Q: What are the starting sequences?

A: The target, an N-acetylmuramoyl-L-alanine amidase from Dokdonia or possibly one domain of it, is: MRKKDIFKIYLTIGLLVWSCLNGAFAKAQSPSTSKKFKVVLDAGHGGDDSGNRGNGYYEKNIALDIVLAVGAELEKQKDVEVIYTRKKDVFIPLATRADIANEANADLFISVHCNSHSSQAKGTETFVMGIDKNEKNMRIAKKENAVILLEDNYEERYAGFDPNKPETMIGLELMQEEYLDQSLNLASFIEKEFTSAVRRSSRGVKQGPFWVLHRSVMPSVLVETGFLTNNEEGRFLNSNAGRVKMAKAISTAVTNYKKAIQATESITVAADAPVVNEPVRVEKSKIYKDVTFKVQLAASKRKLETKSYNFKGLKNVSRIKDGRLYKYYYEATSDYTLARRFLQDAKVKGYKEAFIVPFDKSNNKLQLKQVLK

The starting minibinder is: RRRQLEIIFDFYDNNPEVPPLVRRTMRQLRRLHERGRLTRENIRAVLELFDIVGMPLPPEFQREFERALRE

Folding the sequences together gives this model.
């Protein structure tokens, strides 16, 4: 290969590298959302813990199949990361399920279960963390917390929590209002998909003192996909078609929840943005026609440039010569309410002696008391 | 006009049938409006939220938001 051919190859490579570098730099301003949306999927029970049984079916198997199908659907989205507490028929301690979600900084925690009853009770329900006096919800939470008793050394691991007395969780309840609202929203999306897309009976969104939900520090739900002991629901949940439909409903609900949060993210960020130097509440604008208010910052024999570096970072500074002195004013407005905000802004910056000066149309100084009368 | 938007905001704030995410978002939208920072993008985001939750925004509500954006 001749030297001229090798040189052409290097030049071509150099142009490709240069183009890639320029493209990467041009895109560097948009990766503020490079973080994936993380969902932890928790298939209830597993291993020696079969969960509920009904009609010859085991909860642990149905929950796992649904969770794996939910994960497969969600992983089709390039901006979603799925993390599983288990992908096989193994026992996972209840505390470990929540720890996986917390250590991953997950955006959502979703535990999938199946219900049971001595009757032909039916319907889906999705639980969020809550301590209330509803005995039905407490009984379900007691049943799901009871797996703690299968664990070695559970008294130390769970700080003496008694799964037979879930009301004792009241002293441990520390739930931020933000997580509760978000959990309720997710649960509502899930139950809506169960009714509208899968045509299941819904028992609605419920609250209960579930240990795994109590320990999670993100929006968290426990989904009861139906009653294994109900003849129709048991057959449905154990069928491939039934599990696929339930998984699609859950994945659609998660996708819709993600879209709703992302669609409103700009509203939330803007609404939560700090209001710098604005008074707590100024009830009304006070416009004085033909009057301009300015905040006097300083008077000096020196003629200073009105750049922000000369005035402790304040912008919109003007200078007026008044006799042998130059007077420096911050802002200009006909709105007295706004002028008071500018005054406070100047004082925060260290101009403790600053004050409002009104001017007429001809830039003649007025008396503030006479203008405000 | 400002009074008409306050009636709309109060409707969503006081209605127990409103989903919590909708109520929270409408409270946030009220704060943006009070600060003069309401944008067309904000309204588009609310319309998308209402579509996702299956709660259509009545046409008169949408017209009032569009009117406020022009002023």
């Amino acid at each position: 290969m001749r030297k001229k051919d090798i040189f052409k190859i290097y030049l071509t490579i150099g142009l490709l590298v240069w183009s890639c570098l320029n493209g990467a730099f041009a895109k560097a301003q948009s990766p503020s959302t490079s973080k994936k949306f993380k969902v932890v999927l928790d298939a209830g029970h597993g291993g020696d813990d079969s969960g509920n049984r009904g009609n010859g079916y085991y909860e642990k198997n149905i929950a796992l199949d649904i969770v794996l199908a939910v994960g497969a659907e969600l992983e089709k989205q390039k901006d979603v990361e799925v993390i599983y507490t288990r992908k096989k028929d193994v026992f996972i301690p209840l505390a470990t399920r929540a720890d996986i979600a917390n250590e991953a900084n997950a955006d959502l925690f979703i535990s999938v279960h199946c219900n049971s009853h001595s009757s032909q009770a039916k319907g889906t329900e999705t639980f969020v963390m809550g301590i209330d006096k509803n005995e039905k919800n407490m009984r379900i939470a007691k049943k799901e917390n009871a797996v703690i008793l299968l664990e070695d050394n559970y008294e130390e691991r769970y700080a003496g929590f008694d799964p037979n007395k879930p009301e004792t969780m009241i002293g441990l309840e520390l739930m931020q209002e933000e997580y509760l609202d978000q959990s309720l929203n997710l649960a509502s999306f899930i139950e809506k998909e169960f009714t509208s897309a899968v045509r299941r009976s819904s028992r609605g969104v419920k609250q209960g003192p579930f240990w795994v939900l109590h320990r999670s520090v993100m929006p968290s739900v426990l989904v009861e996909t139906g009653f294994l002991t109900n003849n129709e629901e048991g057959r449905f949940l154990n069928s491939n078609a039934g599990r696929v439909k339930m998984a699609k409903a859950i994945s659609t609900a998660v996708t819709n929840y993600k879209k709703a949060i992302q669609a409103t993210e700009s509203i939330t960020v803007a609404a939560d943005a700090p209001v710098v130097n604005e008074p707590v509440r100024v009830e009304k604008s006070k416009i004085y026609k033909d009057v301009t208010f300015k905040v006097q910052l300083a008077a000096s024999k020196r003629k200073l440039e009105t750049k922000s570096y000369n005035f402790k970072g304040l912008k919109n500074v003007s200078r007026i010569k008044d006799g042998r002195l130059y007077k420096y004013y911050y802002e200009a407005t006909s709105d007295y309410t706004l002028a008071r905000r500018f005054l406070q802004d100047a004082k925060v910056k260290g101009y403790k002696e600053a004050f409002i000066v009104p001017f007429d149309k001809s830039n003649n100084k007025l008396q503030l008391k006479q203008v405000l009368k | 006009r400002r009074r008409q938007l306050e009636i709309i905001f109060d409707f969503y704030d006081n209605n127990p049938e409103v989903p919590p995410l909708v109520r929270r978002t409408m409270r946030q939208l009220r704060r943006l409006h009070e600060r003069g920072r309401l944008t067309r993008e904000n309204i588009r985001a609310v319309l998308e939220l209402f579509d996702i939750v299956g709660m259509p925004l009545p046409p008169e509500f949408q017209r009032e938001f569009e009117r406020a954006l022009r002023e």

Q: Where is the site?

A: It is mostly helical, spanning parts of target E178 to K192 and N256 to D272, plus nearby loop and strand residues. The binder has 71 residues, so any higher number belongs to the target. All structures and effects on binding here are computed by a prediction model, not measured in a laboratory.

Q: What does R35Q do in the first round?

A: It is predicted to boost binding. The starting binder has no reliable placement, whereas Q35, in its second helix, rests against target V275. A shorter, neutral side chain may suit that nonpolar neighbor better than arginine does. This becomes the working design.

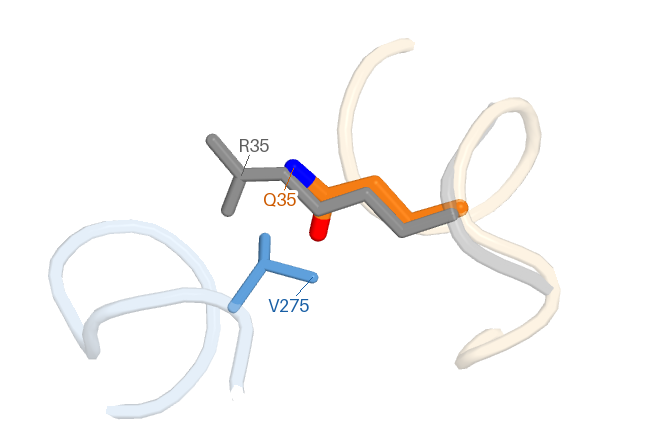
R35Q near target V275, with the old binder laid onto the new pose, the old side chain gray, the new one orange and target residues blue. Dashes in these pictures mark polar contacts in a single prediction; the text goes by what most predictions agree on, which may be fewer bonds.

Q: What about R31K+I52Y?

A: The pair is expected to hurt. R31, in the second helix, grazes target A271 and D272, while I52, in the third, lies against N256, K259 and A260. The variant cannot be placed with confidence. Tyrosine may be too bulky, or lysine a poor substitute for arginine, and neither is kept.

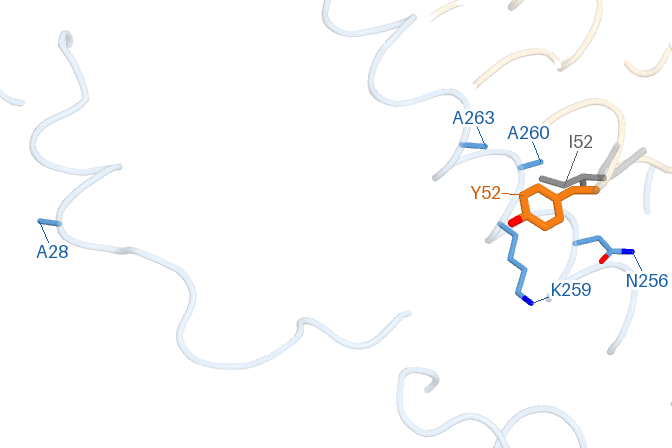
I52Y beside target N256, K259, A260 and A263.

Q: And N42A+D51R, both in the third helix?

A: This is computed to be strongly unfavorable, and is dropped. N42 touches target I267, D51 has no consistent partner, and after the change the pose is uncertain. Shortening N42 might sacrifice its contact, but the charge reversal at 51 could matter too.

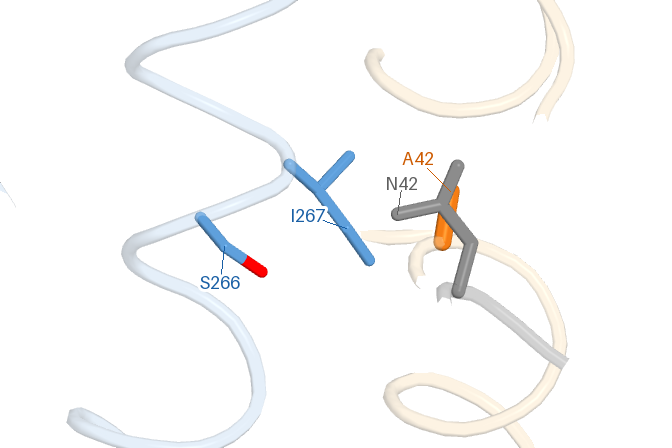
N42A beside target S266 and I267.

Q: How does Q35Y+L47I fare?

A: It is predicted to diminish binding sharply. Q35's contact with target V275 gives way to an undefined pose, perhaps because a rigid ring fits poorly there. L47, in the third helix, makes no lasting target contact, though a beta-branched replacement could disturb the binder's own packing. The working design stands.

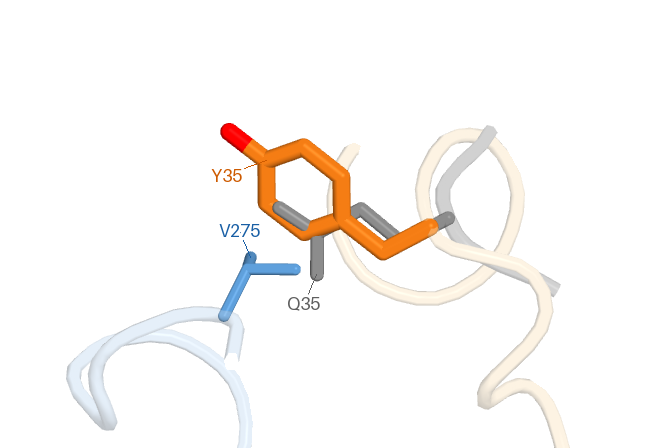
Q35Y near target V275, with the variant laid onto the earlier pose.

Q: What comes of A45T+I52L?

A: These third-helix substitutions are expected to help, and both are carried forward. A45 touches only target I267, whereas the larger T45 also reaches A263. L52 keeps isoleucine's partners, N256, K259 and A260, with a differently branched shape.

The pose moves as well. Binder L21 meets target T264, and T25 turns its contact with T264 into a hydrogen bond. Binder Q28 picks up I267 but loses A271 and a hydrogen bond to T268. The gain may come from this overall reseating.

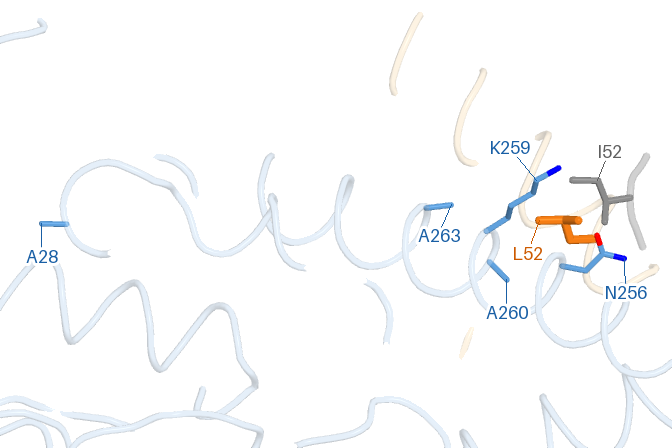
I52L among target N256, K259, A260 and A263.

Q: What happens with L49H alone?

A: The computed effect is very unfavorable. L49, in the third helix, sits against target A260, and with histidine the binder has no dependable placement. A polar ring is probably a poor partner for alanine's methyl group, so leucine stays.

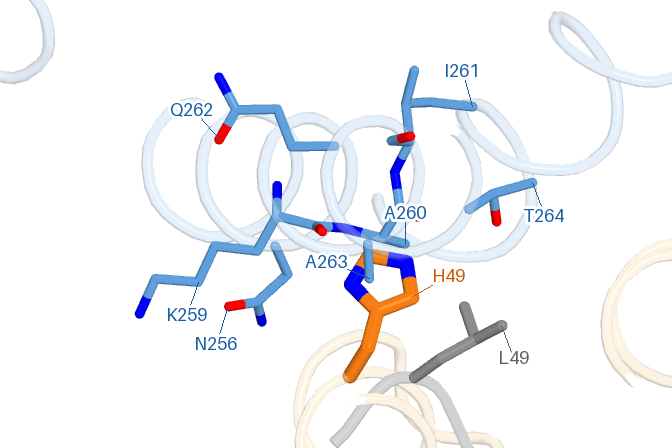
L49H near target A260, A263 and T264, with the variant laid onto the earlier pose.

Q: What about Q35M+N42S?

A: They are expected to hurt badly, and are discarded. In the working design, Q35 now hydrogen-bonds to the backbone of target A271, and N42 still touches I267. No clear pose survives the change. Methionine cannot donate that hydrogen bond and serine has less reach, so either could be responsible.

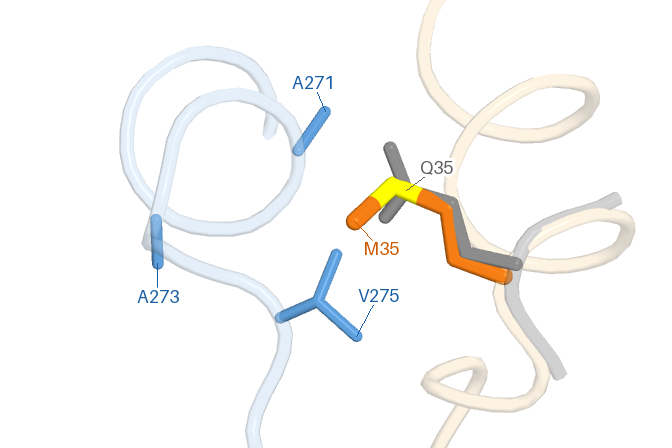
Q35M near target A271, A273 and V275, with the variant laid onto the earlier pose.

Q: What does R3E+E6D do in the first helix?

A: It is predicted to boost binding, and joins the working design. Neither position contacts the target consistently, before or after. The binder becomes more negative and its pose shifts, but the contacts do not explain the gain.

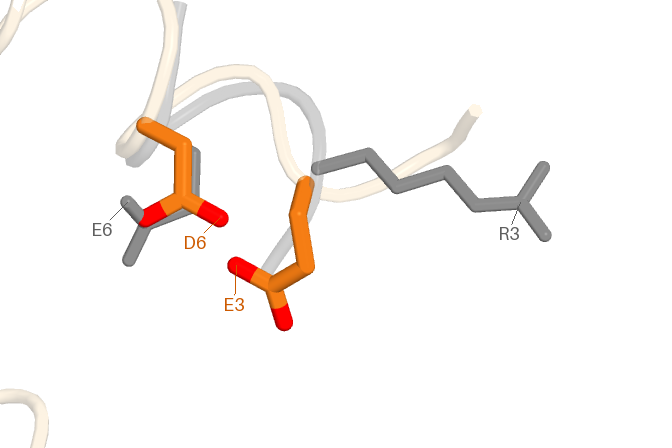
R3E+E6D, with no target residue close enough to be drawn.

Q: And L49Q?

A: Binding is predicted to diminish greatly. Leucine's contact with target A260 is again replaced by an unsettled pose. Glutamine is flexible and close to leucine in size, which suggests that polarity is the problem. L49 is retained.

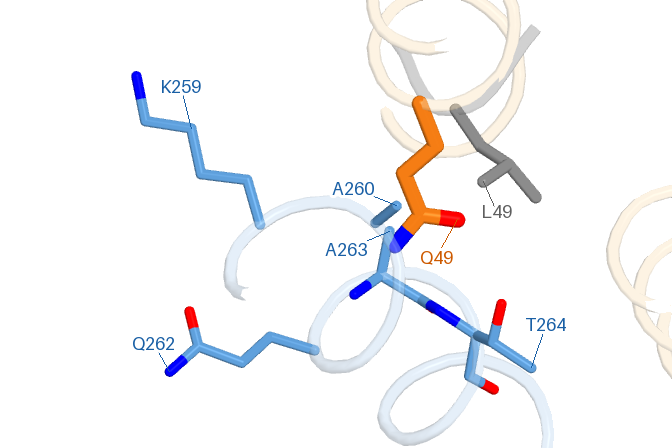
L49Q near target A260, A263 and T264, with the variant laid onto the earlier pose.

Q: How does P20W+H33L, in the second helix, turn out?

A: It is computed to be unfavorable, and is not adopted. P20 touches target D181, and the broader W20 adds Q182. As the pose adjusts, binder L21 trades A260 for N185. Position 33 has no stable target contact as either residue, so the contacts leave the loss unexplained.

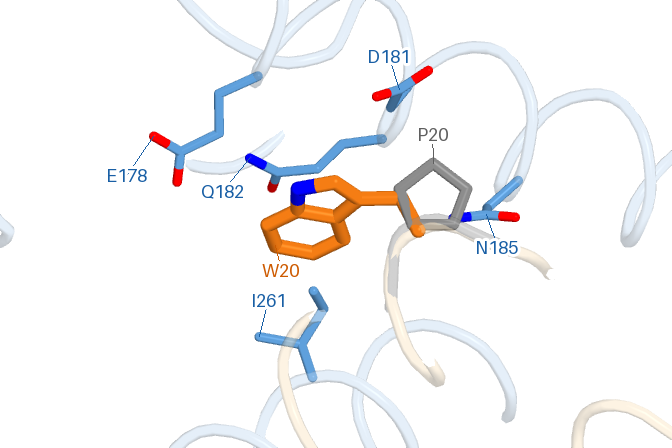
P20W near target E178, D181, Q182, N185 and I261, with the old binder laid onto the new pose.

Q: What about T25N+E48Q?

A: A large penalty is computed, making this unfavorable too. T25, in the second helix, hydrogen-bonds to target T264 and touches I267, while E48, in the third, just brushes K259. The variant's placement is unreliable. Asparagine lacks threonine's pairing of hydroxyl and methyl, and glutamine removes a possible attraction to the lysine. Both are set aside.

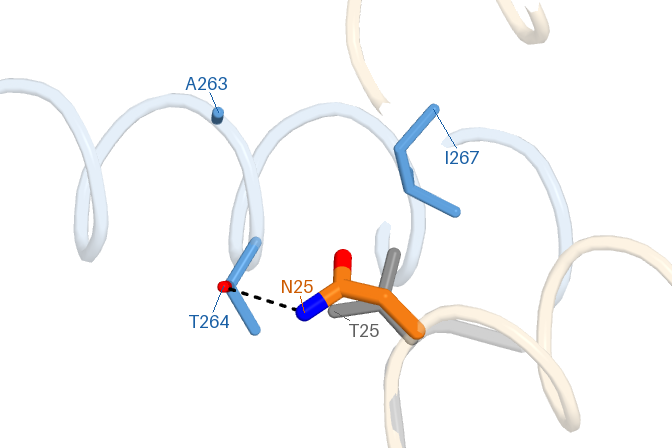
T25N beside target A263, T264 and I267.

Q: What follows from R31Y+L52F?

A: This pair is expected to hurt considerably. By now R31 lies against target A271, hydrogen-bonds to its backbone and forms a salt bridge with D272, while L52 meets N256, K259 and A260. With the two rings, no pose is trustworthy. Tyrosine cannot make the salt bridge, and phenylalanine may crowd its neighbors. The working design is unchanged.

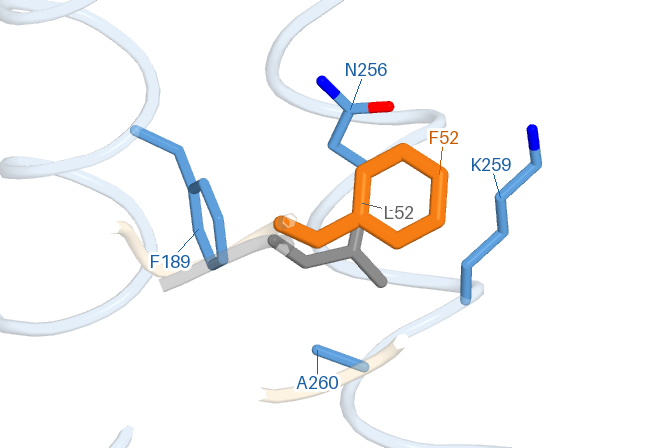
L52F near target F189, N256, K259 and A260, with the variant laid onto the earlier pose.

Q: And L49Y+L52V?

A: Predicted binding is heavily diminished. Both leucines touch target A260, with L52 also reaching N256 and K259, and the variant cannot be positioned reliably. Tyrosine may be too large and polar at 49, or valine too short at 52. The leucines remain.

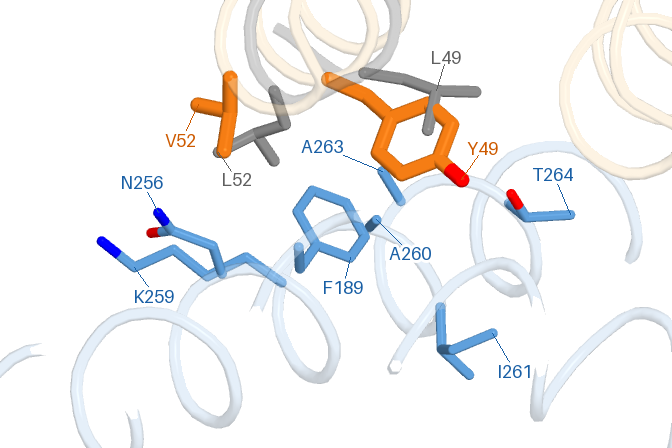
L49Y+L52V near target F189, N256, K259, A260 and A263, with the variant laid onto the earlier pose.

Q: What does P20W+Q28G do?

A: It is expected to help, and is carried forward. W20 again adds target Q182 to proline's D181 contact, and L21 again swaps A260 for N185 as the pose shifts. Q28, in the second helix, lies against I267 and T268, whereas G28 only skims I267 and A271.

Losing that side chain may let the helices settle together. Since P20W appears in both this pair and an unfavorable one, its companion seems to matter, but tryptophan's own contribution is unknown.

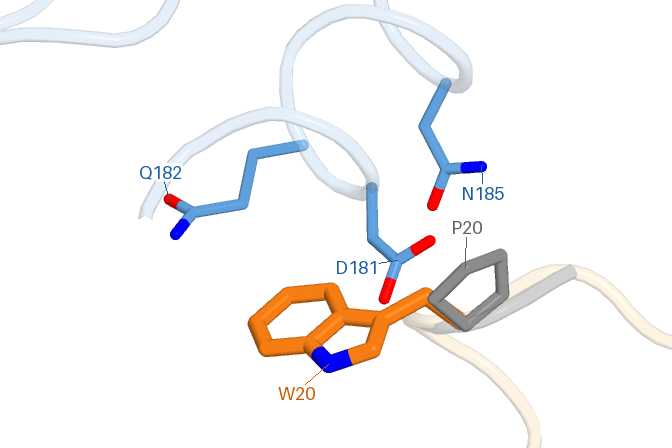
P20W near target D181, Q182 and N185, with the old binder laid onto the new pose.

Q: What about V46G+L49V, in the third helix?

A: The pair is computed to be favorable, and is kept. V46 presses against target I267, which G46 hardly reaches. V49 preserves leucine's A260 contact and adds A263, while staying nonpolar, unlike the other replacements tried there.

The smaller side chains may allow the accompanying shift. Binder W20 gains I261, and L21 gains F189 and Y257 while leaving T264. T25 and N42 both lose touch with I267.

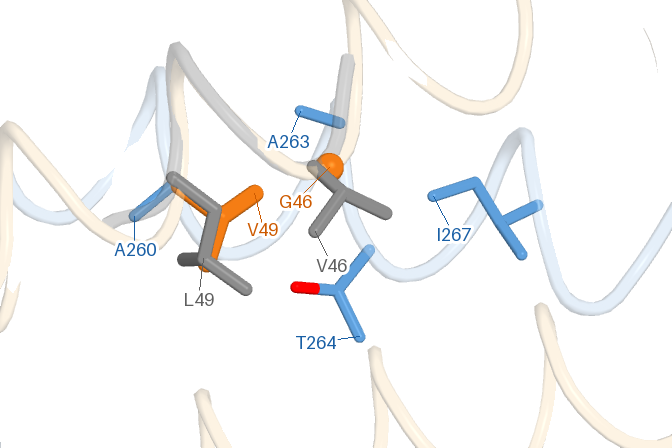
V46G+L49V near target A260, A263, T264 and I267, with the old binder laid onto the new pose.

Q: Which design is best overall?

A: It is the one carrying R3E+E6D+P20W+Q28G+R35Q+A45T+V46G+L49V+I52L. It is predicted to bind far better than the start, with a confidently modelled interface.

Its sequence is: RREQLDIIFDFYDNNPEVPWLVRRTMRGLRRLHEQGRLTRENIRTGLEVFDLVGMPLPPEFQREFERALRE

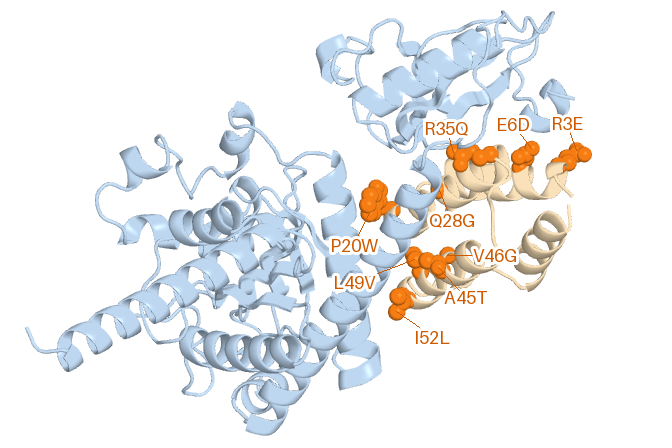
The whole final complex, with the target pale blue, the binder pale orange and side chains that differ from the start as orange spheres.

Q: What does this target want from a binder?

A: The predictions favor a nonpolar center presented by the second and third helices. Binder W20 covers target E178, D181, Q182 and I261, while L21 nestles among N185, F189, Y257, A260 and I261. Compact T45, V49 and L52 follow the target helix from I267 to N256, with L52 and V53 reaching F189. L29 and L32 cover I267, A270 and A271, and glycine is accommodated at 28 and 46.

Polar partners complete the interface. Binder R23 pairs with target D181, R24 with E178 and E353, and R31 with D272. T25 hydrogen-bonds to T264, while R31, Q35 and R37 bond to the backbone at A270, A271 and A273.

The clearest thing to avoid is a polar side chain at binder position 49. The predictions also disfavor aromatic rings at 31, 35 and 52, and replacing T25 or N42, although that evidence comes only from paired substitutions.